The starting design is a 75-residue helical minibinder that lays its first and third helices against a DUF1249 domain-containing protein from unclassified Gammaproteobacteria. All structures and binding outcomes here come from computation, and none has been measured.

Target, possibly one domain of the protein: MISDSIIKLDSIYKPGTFSGLMAIYESNYIKFKNIFSSIHSKELKKNILVSHSNKDHDLFLSFDYRDRYTTSINLTYRLHLEGKELLDPNLNLKIYHDAKLIEAKSEHSNYYHDAIVTIANKHFKELNRKWRNNIMLNKWLDYLIDVNHSFN

Starting binder: SEEVEEEFDSLIFQVWMVLTEPGEGAVEKVAELIRQLKALGISADRLRRFMEVLSDEAKSPKVKEAAKKEVAKNQ

Modelled complex:
Amino acid sequence: MISDSIIKLDSIYKPGTFSGLMAIYESNYIKFKNIFSSIHSKELKKNILVSHSNKDHDLFLSFDYRDRYTTSINLTYRLHLEGKELLDPNLNLKIYHDAKLIEAKSEHSNYYHDAIVTIANKHFKELNRKWRNNIMLNKWLDYLIDVNHSFN
Amino acid sequence: SEEVEEEFDSLIFQVWMVLTEPGEGAVEKVAELIRQLKALGISADRLRRFMEVLSDEAKSPKVKEAAKKEVAKNQ
Repeated sequence: MISDSIIKLDSIYKPGTFSGLMAIYESNYIKFKNIFSSIHSKELKKNILVSHSNKDHDLFLSFDYRDRYTTSINLTYRLHLEGKELLDPNLNLKIYHDAKLIEAKSEHSNYYHDAIVTIANKHFKELNRKWRNNIMLNKWLDYLIDVNHSFN
Repeated sequence: SEEVEEEFDSLIFQVWMVLTEPGEGAVEKVAELIRQLKALGISADRLRRFMEVLSDEAKSPKVKEAAKKEVAKNQ
């Protein structure tokens, strides 16, 4: 249940709407800038950045793609447990420079491909996935700020 | 108003469907939907922000370009 995020968004927009989703994307951008205010800097030379926190695991950021309009990054923990590397959370983010929005990209769904599934129903399900992913990012960013993660 | 916001979300959803699953007449359909969005009286900045995100998901360069051109037109 994502009750805390829903309560905040319900004061402005209804859950499950595009308007609400864009509000989440905007909040993601604002919160992310607290962790990495210089994300748009041309002077960044490294492909991978690490944030160390006294209160949390190391946080890894890697750049996938950048152009004039967007930047794509990966944000992840890299935990080692019982000889395995665990990447959880592990999110691919797209930053829209002019719009000042951050979207956590949706993963592929294992939807059964059925001839009776309408385009509209398919898109409603995808919208729900975008809501879930971006609320998860939004909550994670709150925690990362709280434990003083920074790439600055 | 709430009625305008509901129509905005409905129209944006339809634009999203046309951009990601273009069919016959998609160029004309997306242009018409954007004209209807503009007719709602929403701010140009708000429309542009939504369209920037939706255009990133577009599957057809022709439909994407048609959408961009229609957003950019003065009303």

The first helix rests on target Phe18, Ser19 and the helical stretch from Ile119 to Lys130. The third runs past target Met22 and Glu26 to the strand bearing Lys94 and Tyr96.

## Trial 1: Arg49 to Leu

Binder Arg49, in the third helix, forms a salt bridge with target Glu26 and lies against Ala99, hydrogen bonding to its backbone. Is Leu expected to enhance or reduce affinity?

Prediction: Expected to reduce it sharply. No reliable bound arrangement emerges, probably because leucine supplies neither the charge nor the hydrogen bond.

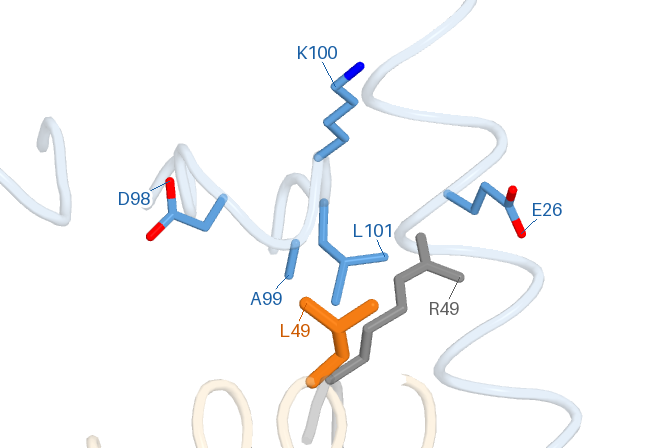
Arg49 to Leu, overlaid on the earlier pose near target Glu26 and Ala99, with the old side chain gray, the new orange and target residues blue. Only one of the repeated predictions is pictured each time, with dashes for its possible hydrogen bonds; the discussion ignores those that don't recur across predictions.

## Trial 2: Arg49 to Trp

Should we expect a boost in binding if Trp replaces the same arginine between target Glu26 and Ala99?

Prediction: No, expect a steep decline. Again the binder's placement is uncertain, suggesting that a large ring cannot substitute for a positive charge facing Glu26.

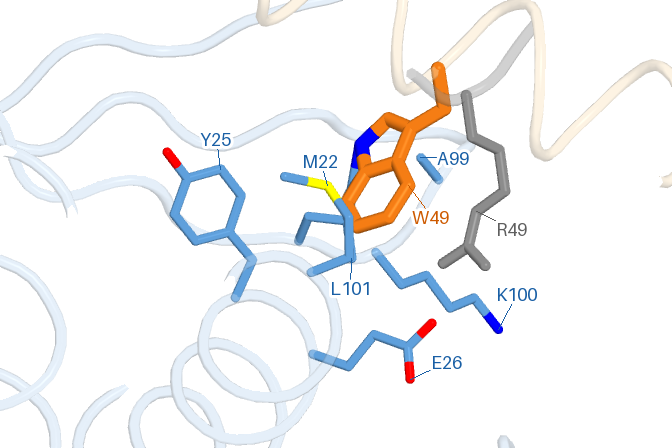
Arg49 to Trp, with target Met22, Glu26 and Ala99.

## Trial 3: Glu52 to Met

Binder Glu52, in the third helix, touches target Tyr96 and hydrogen bonds to the Ala99 backbone, but sits near the like-charged Asp98. With Met here, does binding go up, down or stay flat?

Prediction: Flat. Met52 lies against Asp98 and Ala99, while binder Asp56 loses its hydrogen bond to target Tyr96. Relief from repulsion may offset the lost bonds.

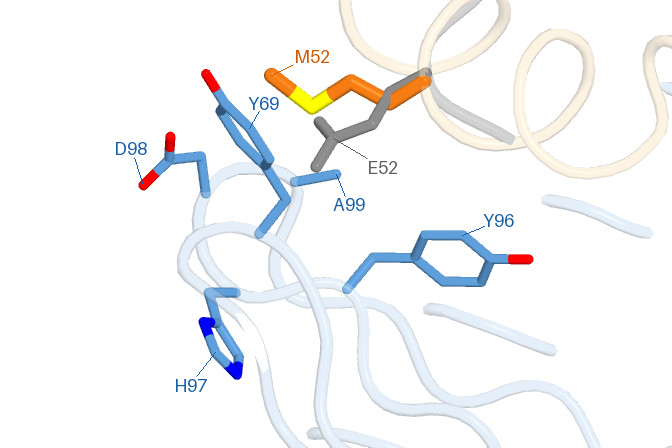
Glu52 to Met, with target Tyr96, Asp98 and Ala99.

## Trial 4: Asp9 to Gly

Binder Asp9, in the first helix, hydrogen bonds to both the backbone and side chain of target Ser19. Would Gly be worth keeping?

Prediction: No, modelled binding falls heavily. Gly9 makes no lasting contact, and binder Arg46 loses its bond to Ser19, although binder Phe8 settles against that serine. Removing the carboxylate probably releases an anchor, and glycine may also loosen the helix.

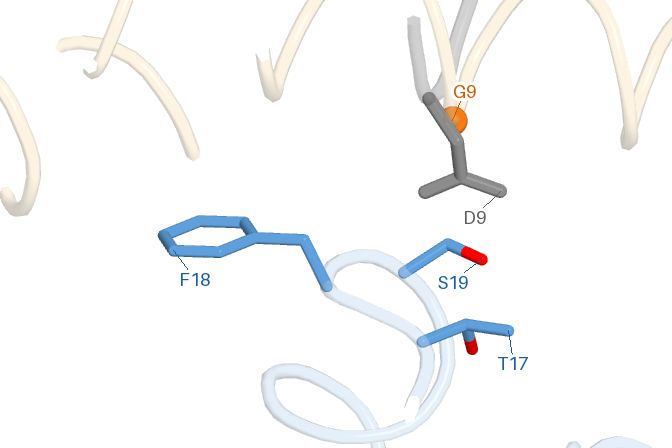
Asp9 to Gly, with target Thr17, Phe18 and Ser19.

## Trial 5: Thr20 to Asn

Binder Thr20, at the end of the first helix, hydrogen bonds to target His123. What would you expect from Asn?

Prediction: Much weaker binding, most likely. Asn20 touches His123 without bonding to it. Binder Met17 and Glu21 slip off target Ile119, and the bond from binder Asp56 to Tyr96 disappears. The threonine hydroxyl seems to position this end of the helix.

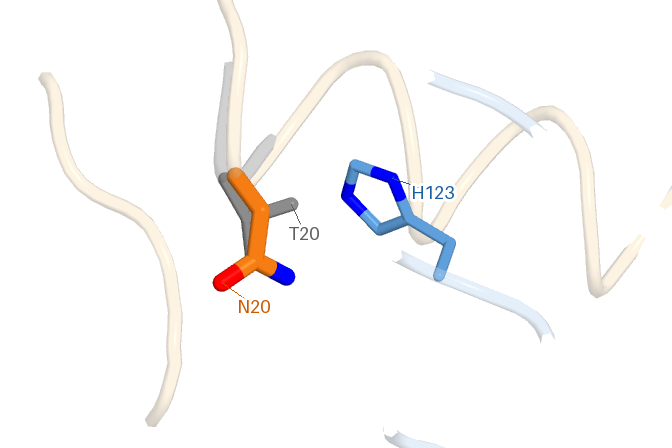
Thr20 to Asn, with target His123.

## Trial 6: Phe50 to Asn

Binder Phe50, in the third helix, nestles against target Phe18, Ser19 and Met22. Does the Asn variant bind more tightly than the running best?

Prediction: No, less tightly in the model. Asn50 still reaches Phe18 and Met22, but binder Trp16 loses contact with Phe18. A small amide may be a poor partner for this greasy patch.

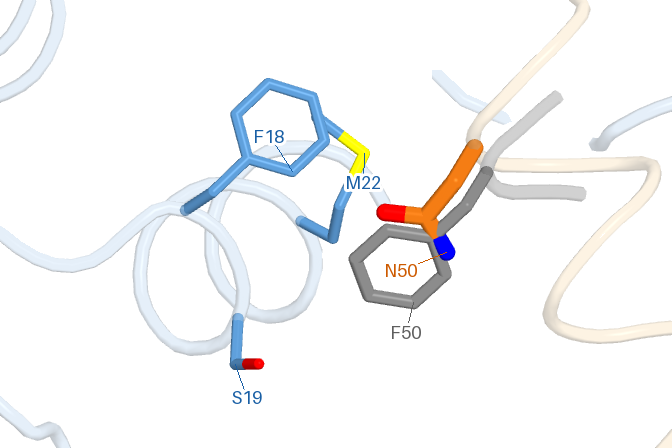
Phe50 to Asn, with target Phe18, Ser19 and Met22.

## Trial 7: Phe13 to Ile

Binder Phe13, in the first helix, covers target Ala120, His123, Phe124 and Leu127. Is Ile expected to enhance or reduce affinity?

Prediction: Expected to do neither. Ile13 only grazes Phe18 and Leu127, and binder Asp56 again loses its Tyr96 bond. Binder Asp9 gains contact with target Thr17 and Phe18, which may compensate.

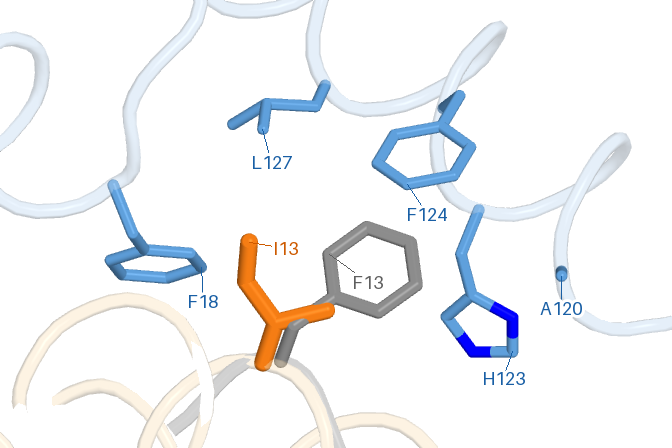
Phe13 to Ile, with target Phe18, His123, Phe124 and Leu127.

## Trial 8: Asp56 to Phe

Binder Asp56, in the third helix, lies against target Lys94 and Tyr96, forms salt bridges with Lys94 and Lys105, and hydrogen bonds to Tyr96. Should we expect Phe to boost binding?

Prediction: No, expect a decline. Phe56 rests on target Thr70 and Tyr96, which apparently does not repay the loss of an acid beside the lysines.

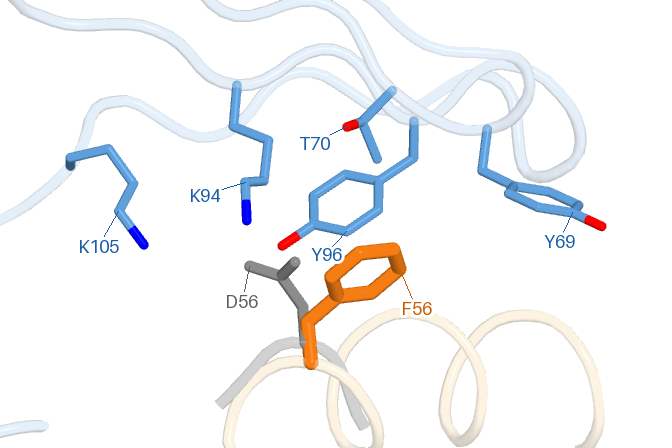
Asp56 to Phe, with target Thr70, Lys94, Tyr96 and Lys105.

## Trial 9: Met17 to Leu

Binder Met17, in the first helix, stretches across target Ile119, Ala120 and His123. Up, down or flat: how does Leu affect binding?

Prediction: Down. Leu17 keeps only His123, probably because its branched chain lacks methionine's reach. Binder Asp56 also loses its Tyr96 bond, but that happens in neutral trials too.

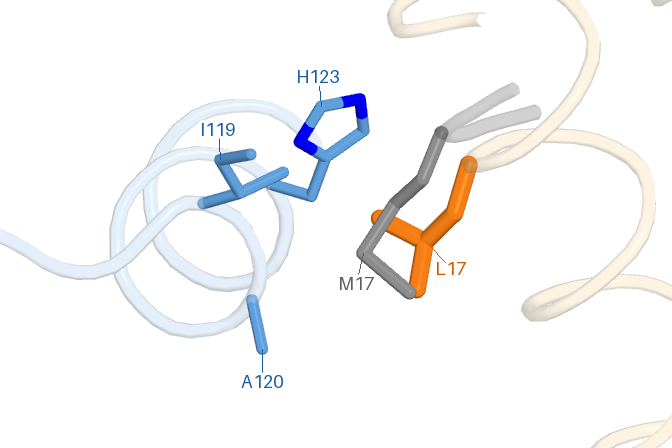
Met17 to Leu, with target Ile119, Ala120 and His123.

## Trial 10: Phe50 to Val

If Val replaced binder Phe50 against target Phe18, Ser19 and Met22, would it be worth keeping?

Prediction: Not especially, as computed binding barely changes. Val50 touches only Met22, binder Glu5 gains a hydrogen bond to Ser19, and binder Asp56 loses its bond to Tyr96. The full phenyl ring appears dispensable.

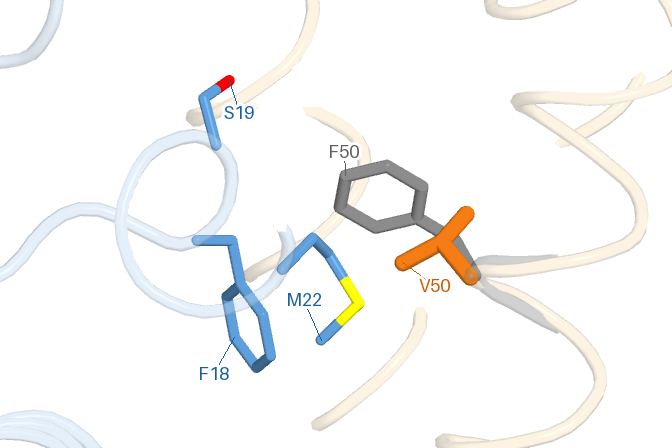
Phe50 to Val, with target Phe18, Ser19 and Met22.

## Trial 11: Phe8 to Ala

Binder Phe8, in the first helix, only brushes target Ser19. What would you expect from Ala?

Prediction: Probably far weaker binding, with no dependable placement on the target. So slight a contact does not explain this. The ring may instead support the binder's own fold.

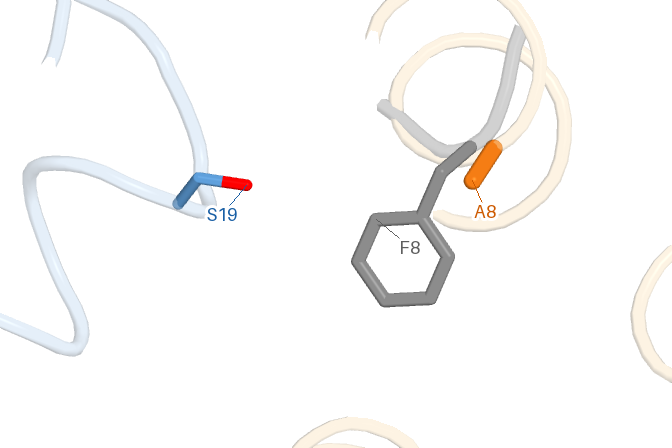
Phe8 to Ala, overlaid on the earlier pose near target Ser19.

## Trial 12: Phe50 to His

This change puts His in place of the binder phenyl ring facing target Phe18, Ser19 and Met22. Does the variant bind more tightly than the running best?

Prediction: Yes, it is computed to bind more tightly, and His50 is carried forward in the new running best. It rests on Met22, while binder Asp9 gains contact with target Thr17. A smaller ring may let the neighboring helix settle, though the contacts do not clearly explain why His outdoes Val.

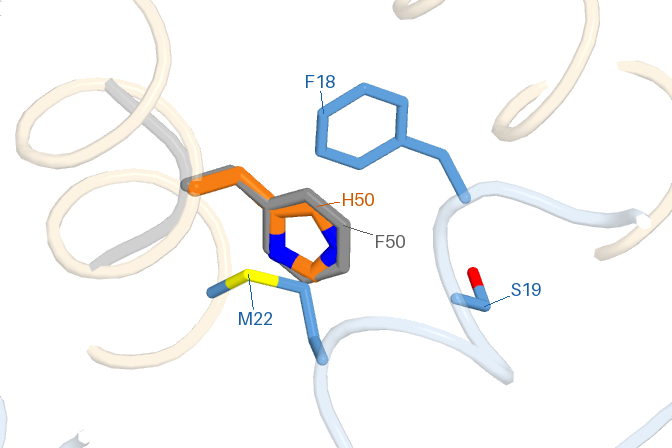
Phe50 to His, with target Phe18, Ser19 and Met22.

## Trial 13: Asp9 to Ala

In the running best, binder Asp9 touches target Thr17 and hydrogen bonds to Ser19. Is Ala expected to enhance or reduce affinity?

Prediction: Expected to reduce it greatly, and no trustworthy complex is found. Alanine suits helices, so the missing carboxylate is the likelier cause, here and with glycine.

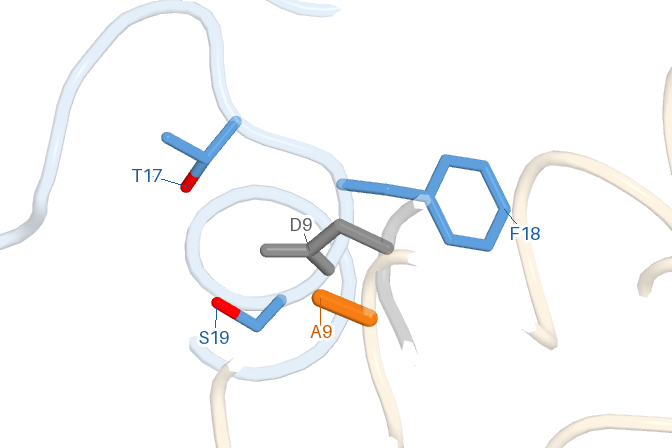
Asp9 to Ala, with target Thr17, Phe18 and Ser19.

## Trial 14: Arg46 to Tyr

Binder Arg46, in the third helix, hydrogen bonds to target Ser19. Should we expect Tyr to boost binding?

Prediction: No, expect about the same. Tyr46 leans on target Ile6 instead. Binder Glu52 gains contact with target Ala99, while binder Asp56 loses its salt bridge to Lys105. The arginine's bond seems replaceable.

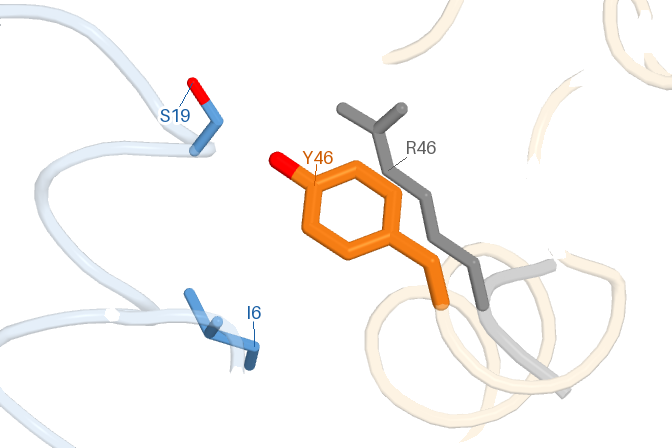
Arg46 to Tyr, with target Ile6 and Ser19.

## Trial 15: Asp56 to Glu

Binder Asp56 now lies against target Lys94 and Tyr96 and pairs with Lys94 and Lys105. With Glu, is binding up, down or flat?

Prediction: Down. Glu56 touches target Thr70 and Tyr96 and keeps the Lys94 salt bridge, but not the one to Lys105. That bridge was lost harmlessly in trial 14, so a poorer fit of the longer chain may also matter.

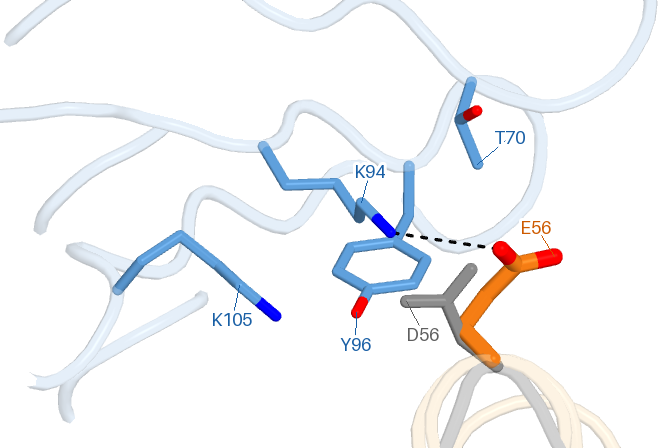
Asp56 to Glu, with target Thr70, Lys94, Tyr96 and Lys105.

## Trial 16: Asp9 to Glu

Binder Asp9 sits against target Thr17 and bonds to the backbone and side chain of Ser19. Would Glu be worth keeping?

Prediction: Yes, modelled binding improves, and the change is kept. Glu9 retains those contacts, lies against target Phe18 and hydrogen bonds to its backbone. The extra methylene probably brings the carboxylate closer to the start of this target helix, where backbone NH groups welcome a negative charge.

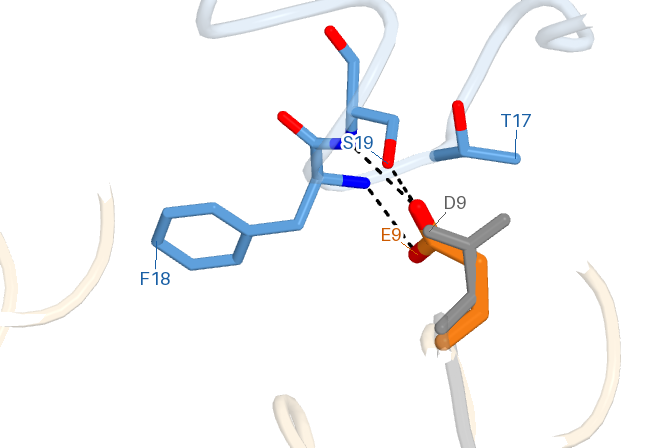
Asp9 to Glu, with target Thr17, Phe18 and Ser19.

## What this target wants

The best design overall combines Phe50 to His with Asp9 to Glu. It is predicted to bind far better than the start, with a confidently modelled interface.

Final binder: SEEVEEEFESLIFQVWMVLTEPGEGAVEKVAELIRQLKALGISADRLRRHMEVLSDEAKSPKVKEAAKKEVAKNQ

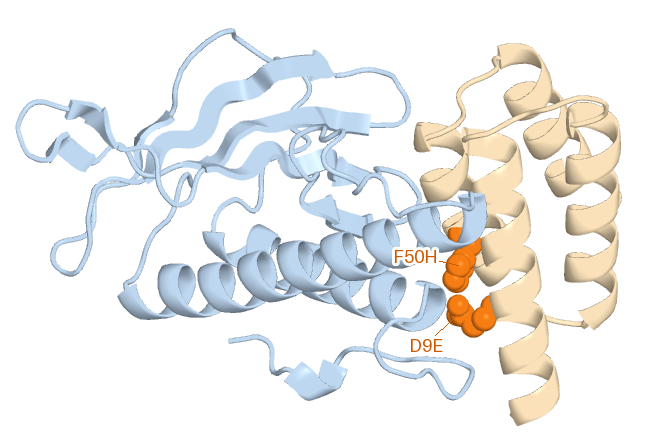
The final complex, with the target pale blue, the binder pale orange and the changed side chains Glu9 and His50 as orange spheres.

The predictions favor well-placed polar anchors on the binder: an acid at 9, preferably Glu, for target Phe18 and Ser19; Arg at 49 for Glu26 and Ala99; Thr at 20 for His123; and the short acid Asp at 56 beside Lys94 and Lys105.

Around these, they favor flexible Met at 17 across target Ile119 and Ala120, and His at 50 against Met22 and, in the final model, Phe18. Binder Phe8 is worth retaining despite its slight contact. Binder Ile12, Trp16, Val53 and Leu54 add hydrophobic packing but are untested, while positions 13, 46 and 52 each tolerate the substitution tried.

The predictions argue against trading the charged anchors for nonpolar side chains, placing Asn at 20 or 50, or shrinking Phe8 to Ala. Similar chemistry is no guarantee either: Leu at 17 is disfavored, and lengthening Asp to Glu is predicted to help at 9 but hurt at 56.